The target is the glutathione S-transferase-like protein OpS6 from Beauveria bassiana. Its site combines helices and loops, with exposed aromatic side chains among charged ones.

Target sequence: MASLQPIKLYAHKKGPNPWKVALILEELGLPYETTYLEFPDAKVEPYISLNPNGKLPAIQDPNHSIELFESGAIIEYLIEQYDKDGKLSHESLQDKSLARAWLHLQMSAQAPVIGYKVWMGRTYDASQIVSANEFLTLEIKRVLGVLDKHLAKMGGPYLLGSKVSYADLAFVPHYMMLPLFVPDYDPATEYPHFAAWLAALKERPAVKKIAATKAALA

Starting minibinder, 63 residues: RKYTPEEMIEALKRFDARDLFDFVEELDDEQKEVFKNEDAKEVLEEMLEEEGLEKNFDLDKIL

Co-folded model of the target and the binder:
């Protein structure tokens, strides 16, 4: 086997989206090096040519001469190029397509709702955002319910059945922070299948490693 | 890291409200140095106002 050159990951230390990519890199056992950018660096050259939206993460993969931004696209790219053995993916067109659907739900329904709740809670006085905060909290819980109902129906333990994939893992960095986003809430009583699913994912060595790495940077 | 006024002005004009808030909240001493430049400070103030964040930060206290 030819040895791989390290994939370069551009990240912020705190946000969960770069950690989604780092988690997949760790799960696949890929060599990678992380460059932690400060916010202004993401808005100017050279980074802005790599990601015109000026956000993190992005990658440079010298093994295929690929530059790519958007954490979901990066995950799909890594799976397509480096998961030839199907360790974190699926074989059938139906299952591959459903895994992609769950990733897109993570990108459209989990991450943005949590992001707006956090941002609004930091920027506004609590009295100004009572109804907005309640709405975003209910939407966060609604998505937990979607996952819980689906996991119950499938019999688990994972979104597509007995095998863990990138579709499950993509949700982990945001949900590891759930006590920060929805304080004084324990989903285990209301959403036991979701809670069991997240607990199982959090026991994975790659997840523990990412959690420890993030904690050491704080 | 240290920024030139020109670098910082370019960056500030590309921030959205979320990144601007996080940047200002987390300013370190090295980053603050560029805002001794009057033009860079003025642009920071303008961007905070444009994004509706001028009430969240007292720049005289922070910088």
């Amino acid at each position: 086997m030819a040895s791989l050159q390290p994939i370069k990951l551009y990240a912020h230390k705190k946000g969960p989206n770069p950690w989604k990519v780092a988690l997949i890199l760790e799960e696949l056992g890929l060599p990678y090096e992380t460059t932690y950018l400060e916010f202004p660096d993401a808005k100017v050259e050279p980074y802005i040519s790599l990601n015109p939206n000026g956000k993190l993460p992005a990658i440079q993969d010298p093994n295929h001469s690929i530059e790519l931004f958007e954490s979901g696209a990066i995950i799909e790219y890594l799976i397509e190029q480096y998961d030839k053995d199907g360790k974190l993916s699926h074989e059938s067109l139906q299952d591959k397509s459903l895994a992609r659907a769950w990733l897109h739900l993570q990108m459209s329904a989990q991450a943005p709702v949590i992001g707006y709740k956090v941002w609004m809670g930091r920027t506004y006085d609590a009295s100004q955002i009572v109804s907005a905060n309640e709405f975003l909290t209910l939407e966060i819980k609604r998505v937990l319910g979607v996952l819980d109902k689906h996991l119950a129906k499938m019999g688990g333990p994972y979104l597509l059945g007995s095998k863990v994939s990138y579709a499950d893992l993509a949700f982990v960095p945001h949900y590891m922070m759930l006590p920060l986003f929805v304080p004084d809430y324990d989903p285990a009583t209301e959403y036991p299948h979701f809670a069991a699913w997240l607990a199982a994912l959090k026991e994975r060595p790659a997840v523990k490693k990412i959690a420890a790495t993030k904690a050491a940077l704080a | 890291r240290k920024y030139t006024p020109e670098e910082m002005i370019e960056a500030l004009k590309r921030f959205d409200a979320r990144d601007l808030f996080d940047f200002v909240e987390e300013l370190d001493d090295e980053q603050k140095e560029v805002f001794k430049n009057e033009d860079a400070k003025e642009v920071l103030e303008e961007m905070l106002e444009e994004e509706g964040l001028e009430k969240n930060f007292d720049l005289d206290k922070i910088l």

The binder covers two main target patches, one around F39, P40 and K43, the other around W119, R122 and T123. Each candidate is built from and compared with the parent sequence, the best design so far. All structures, gains, losses and ties here are computed, not measured.

## Candidate 1

Q: Binder R1 and Y3 bond to target D41, while Y3 also touches target P40 and binder E10 touches target V44. Would R1K, Y3F and E10K make the binder better?

A: Probably not; it looks far worse. No reliable pose emerges. Removing the tyrosine hydroxyl may cost a hydrogen bond, but the substitutions cannot be judged separately.

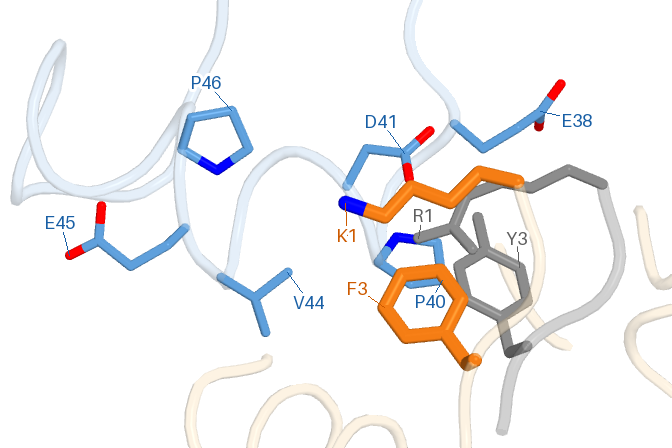
Y3F and R1K near target E38, P40 and D41, with old side chains gray, new ones orange and target residues blue. In every panel, a dashed line is a polar contact in that particular model; a bond that most other predictions lack is treated as absent in the text.

## Candidate 2

Q: Binder F15 rests against target F39, P40 and K43, and binder Q31 hydrogen-bonds to target E38. If F15M and Q31E were adopted, would they be worth keeping?

A: No, predicted binding declines sharply, and the binder's placement becomes uncertain. Methionine may replace the ring poorly, and glutamate may repel target E38.

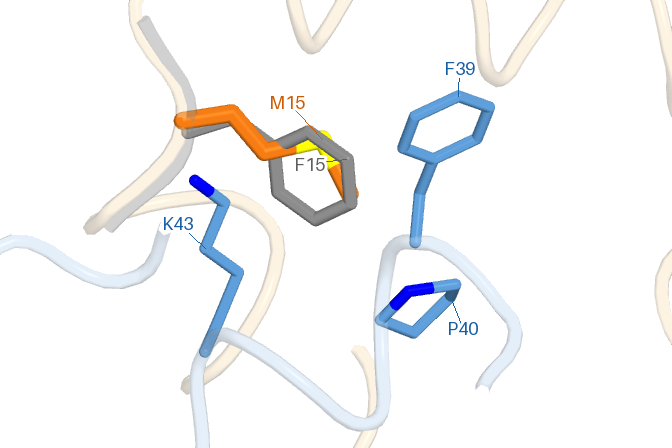
F15M beside target F39, P40 and K43.

## Candidate 3

Q: Binder Y3 and F15 both touch target P40, and binder Q31 reaches target E38. Do Y3V, F15V and Q31R leave binding better or worse?

A: Far worse, by prediction, with no dependable pose. The valines are probably too small to cover the surface the rings did.

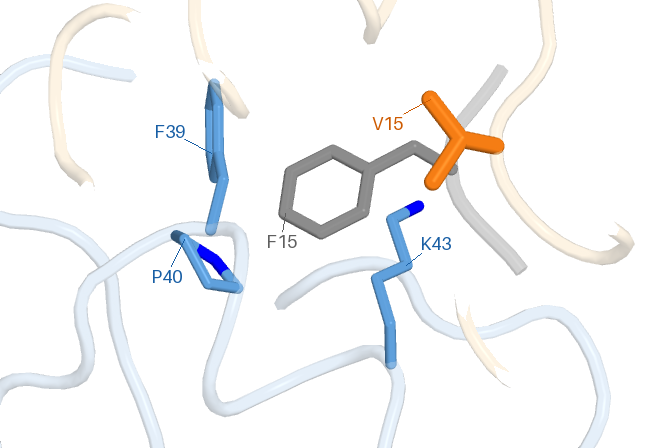
F15V with target F39, P40 and K43.

## Candidate 4

Q: Binder D22 and E25 form salt bridges with target R122; D22 also touches target F39, and binder Q31 bonds to target E38. Should D22V, E25Q and Q31H be considered a downgrade?

A: Yes, a predicted downgrade. V22 lies against target F39 and R122, Q25 hydrogen-bonds to R122, and H31 retains the E38 bond. Binder E26 now pairs with R122, but binder M8 and F23 lose packing. The original acids probably suit this arginine better.

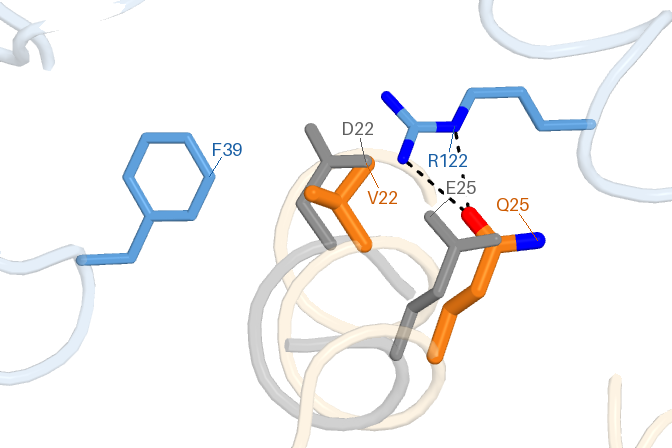
D22V and E25Q near target F39 and R122.

## Candidate 5

Q: Binder Y3 touches target P40 and D41, binder F23 covers target F39 and P40, and binder E26 pairs with target K14. Would Y3V, F23M and E26Q improve the binder?

A: Probably not; it looks much worse and finds no convincing pose. Losing aromatic packing and a charge pair together is a plausible cause.

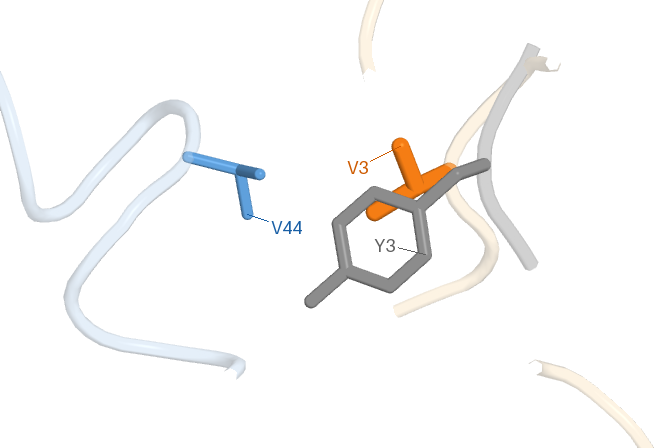
Y3V near target V44, with the old binder overlaid on the new pose.

## Candidate 6

Q: Binder R14 bonds to the backbone of target K43, binder R18 lies on target G115 and W119, and binder F21 on target R122 and T123. Would R14E, R18W and F21K be worth keeping?

A: No, computed binding falls steeply. The contacts cannot be trusted, though reversing one charge and placing lysine near target R122 could both hurt.

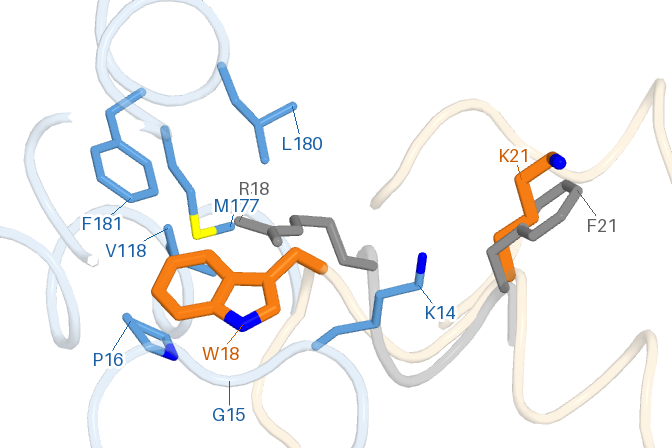
R18W and F21K with target K14, V118, L180 and F181, the old binder overlaid on the new pose.

## Candidate 7

Q: Binder R18 touches target W119, binder D22 pairs with target R122, and binder N56 bonds to the backbone of target T123. Is binding better or worse with R18D, D22W and N56D?

A: Much worse, in the prediction, and the pose is unresolved. Aspartate probably cannot match arginine's long packing surface, and tryptophan cannot supply the salt bridge.

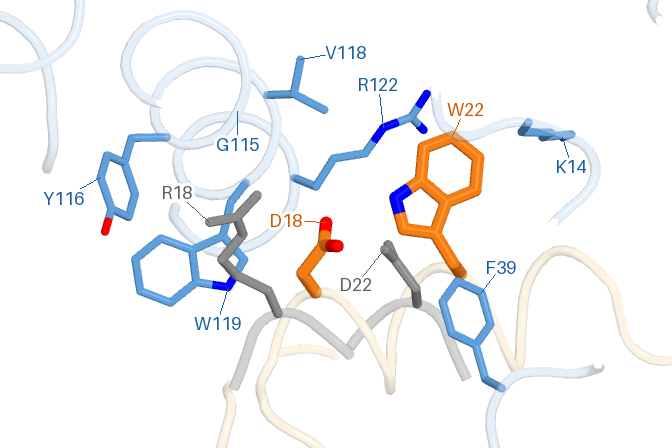
D22W and R18D among target F39, Y116, W119 and R122.

## Candidate 8

Q: Binder Y3, R18 and F21 contact target D41, W119 and T123, respectively. Is the variant with Y3W, R18D and F21R a downgrade from the parent sequence?

A: Yes, a large predicted downgrade, without a credible pose. Arginine may be unwelcome beside target R122, although any of these substitutions could contribute. The starting design remains the parent sequence.

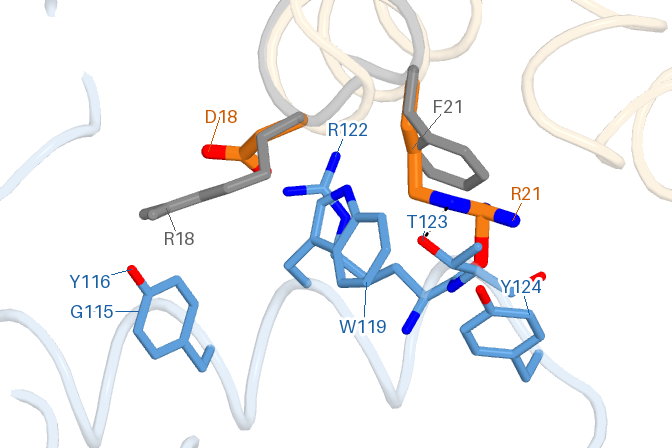
F21R and R18D near target W119, R122 and T123.

## Candidate 9

Q: Binder A17, at the start of helix 2, touches target W119; binder D28, in a loop, makes no lasting contact. Would A17P and D28T make the binder better?

A: Probably, yes. P17 still meets W119, and T28 stays clear of the target. Binder Y3 gains a hydrogen bond to target E38, and binder D16 a salt bridge to target K43. Proline may steady the helix's first turn, though its effect is not isolated. Both substitutions enter the parent sequence.

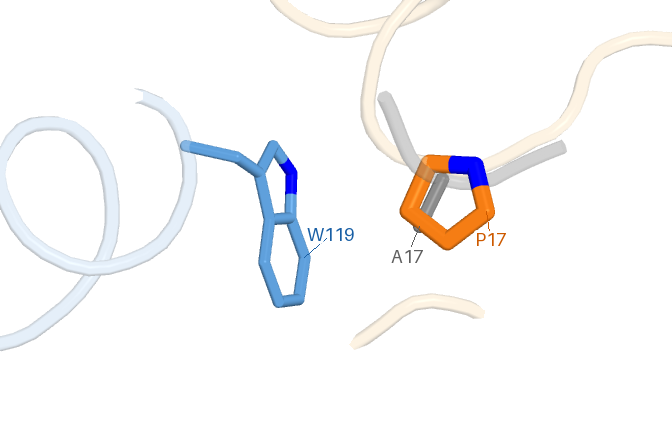
A17P beside target W119.

## Candidate 10

Q: Binder R18 rests on target G115 and W119, binder E25 pairs with target R122, and binder M47, in helix 4, lacks steady contact. Would R18M, E25A and M47R be worth keeping?

A: Yes, predicted binding improves slightly, and all are carried forward. M18 lies against target Y116 and W119, A25 only grazes R122, and R47 stays off the interface. Flexible, nonpolar methionine may suit these aromatic rings.

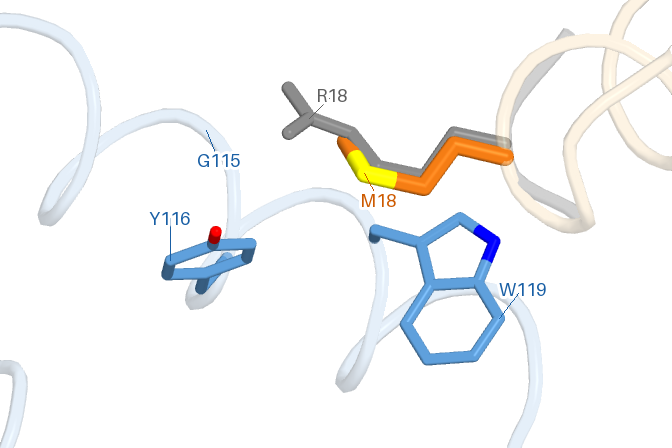
R18M with target G115, Y116 and W119.

## Candidate 11

Q: Binder E10, in helix 1, touches target V44, while the binder's own K55 has no regular target partner. Do E10I and K55G leave binding better or worse?

A: Neither; modelled binding looks about equal, so the parent sequence stands. I10 still touches V44, while binder Y3 and D19 lose some packing. Any benefit from a nonpolar partner for valine may be offset.

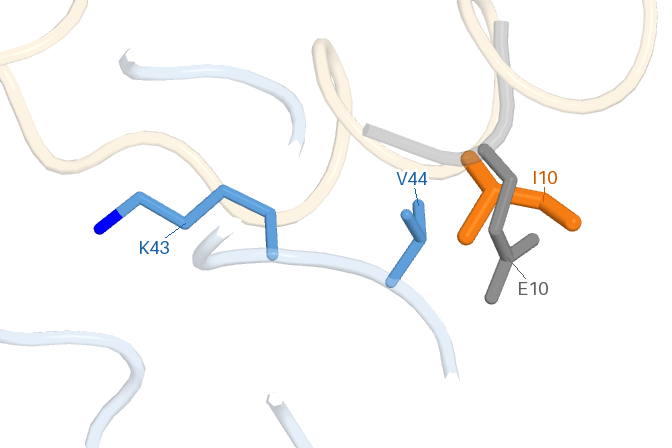
E10I beside target K43 and V44.

## Candidate 12

Q: Binder K13, in helix 1, and binder E38 and E51, in helix 4, make no persistent target contact. Should K13R, E38P and E51F count as a downgrade?

A: No, a predicted upgrade, and all join the parent sequence. The new residues also lack steady target partners, so contacts do not explain the gain. An effect on the binder's own fold is possible.

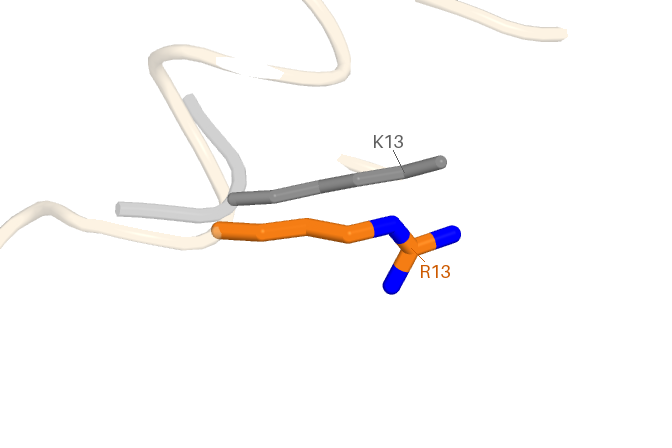
K13R, with no target residue near enough to draw.

## Candidate 13

Q: Binder P17 touches target W119, and binder A25 has no steady partner. Would the reversions P17A and A25E make the binder better?

A: Probably not; it looks unchanged, and neither is kept. A17 meets W119 and E25 regains its salt bridge to target R122, but binder M18 loses target Y116 and binder D19 loses packing against target K55. These effects may cancel.

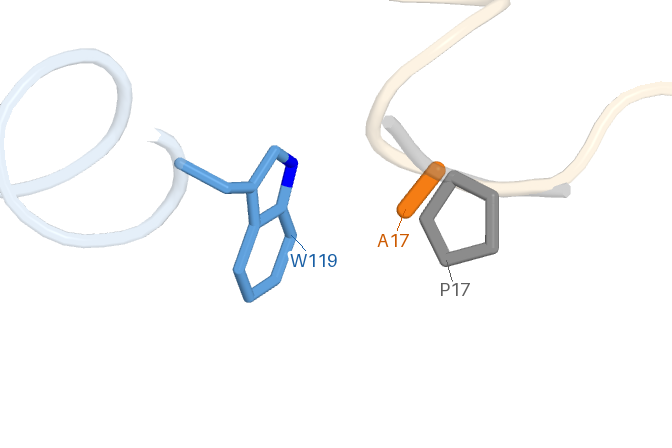
P17A beside target W119.

## Candidate 14

Q: Binder Q31, in helix 3, hydrogen-bonds to target E38, and binder L53, in a loop, touches target T123. If Q31K and L53M were adopted, would they be worth keeping?

A: No, predicted binding declines. K31 forms a salt bridge with E38, and M53 still touches T123. However, binder R1 and Y3 lose their hydrogen bonds to E38, and target W119 trades contact with binder P17 for D22. The new charge pair may disrupt a more useful network.

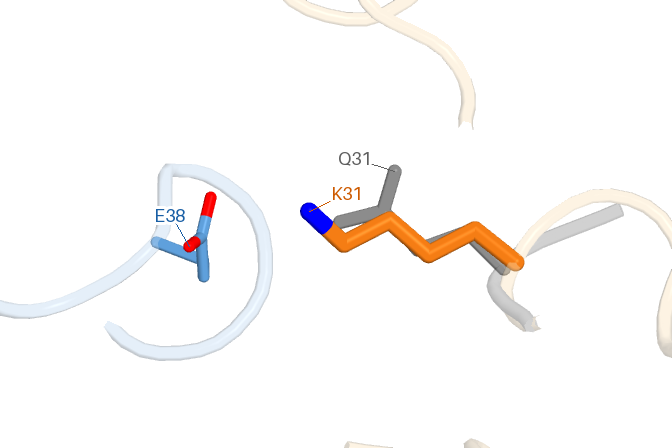
Q31K beside target E38.

## Candidate 15

Q: Binder F15 still meets target F39, P40 and K43, and binder Q31 still bonds to target E38. Do F15M and Q31S leave binding better or worse?

A: Far worse, by prediction. M15 keeps P40 and K43 but loses F39. S31 makes no steady contact, and binder R1 and Y3 also lose their E38 bonds. Both the missing ring and serine's short reach probably matter.

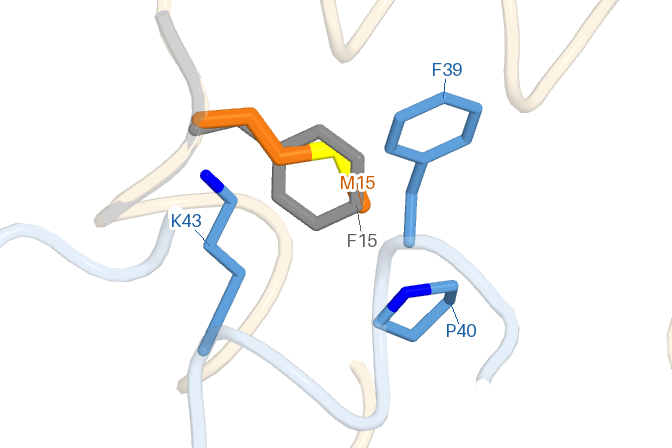
F15M with target F39, P40 and K43.

## What the target wants

The best design is candidate 12, carrying K13R, A17P, R18M, E25A, D28T, E38P, M47R and E51F. It is predicted to be far better than the start, with moderate confidence in its interface.

Final sequence: RKYTPEEMIEALRRFDPMDLFDFVAELTDEQKEVFKNPDAKEVLEERLEEFGLEKNFDLDKIL

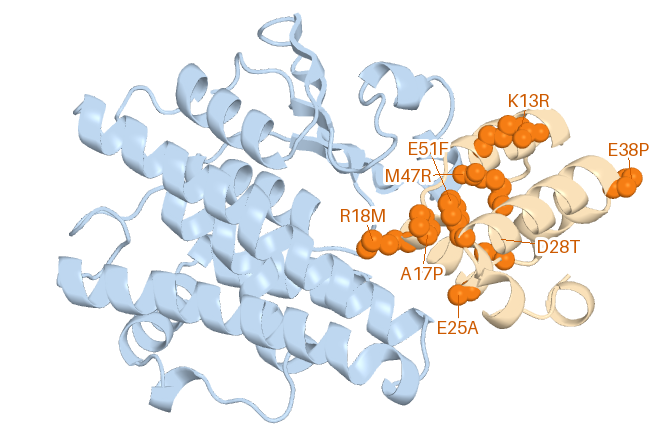
The final complex, with the target pale blue, the binder pale orange and side chains that differ from the start as orange spheres.

The predictions favor aromatic binder residues at 3, 15 and 23 around target F39 and P40, and acids at binder 16, 19, 22 and 26 facing target K55, K43, R122 and K14. The acid at binder 25 appears dispensable. Target E38 seems best served by hydrogen bonds from binder R1, Y3 and Q31.

Against target Y116, W119 and T123, they favor nonpolar packing: proline or alanine at binder 17, methionine at 18 and phenylalanine at 21. They disfavor candidates that remove the aromatic rings, put aspartate at 18 or a positive charge at 21, or replace binder D22 or Q31. Because every candidate combines substitutions, these preferences for individual positions remain inferences.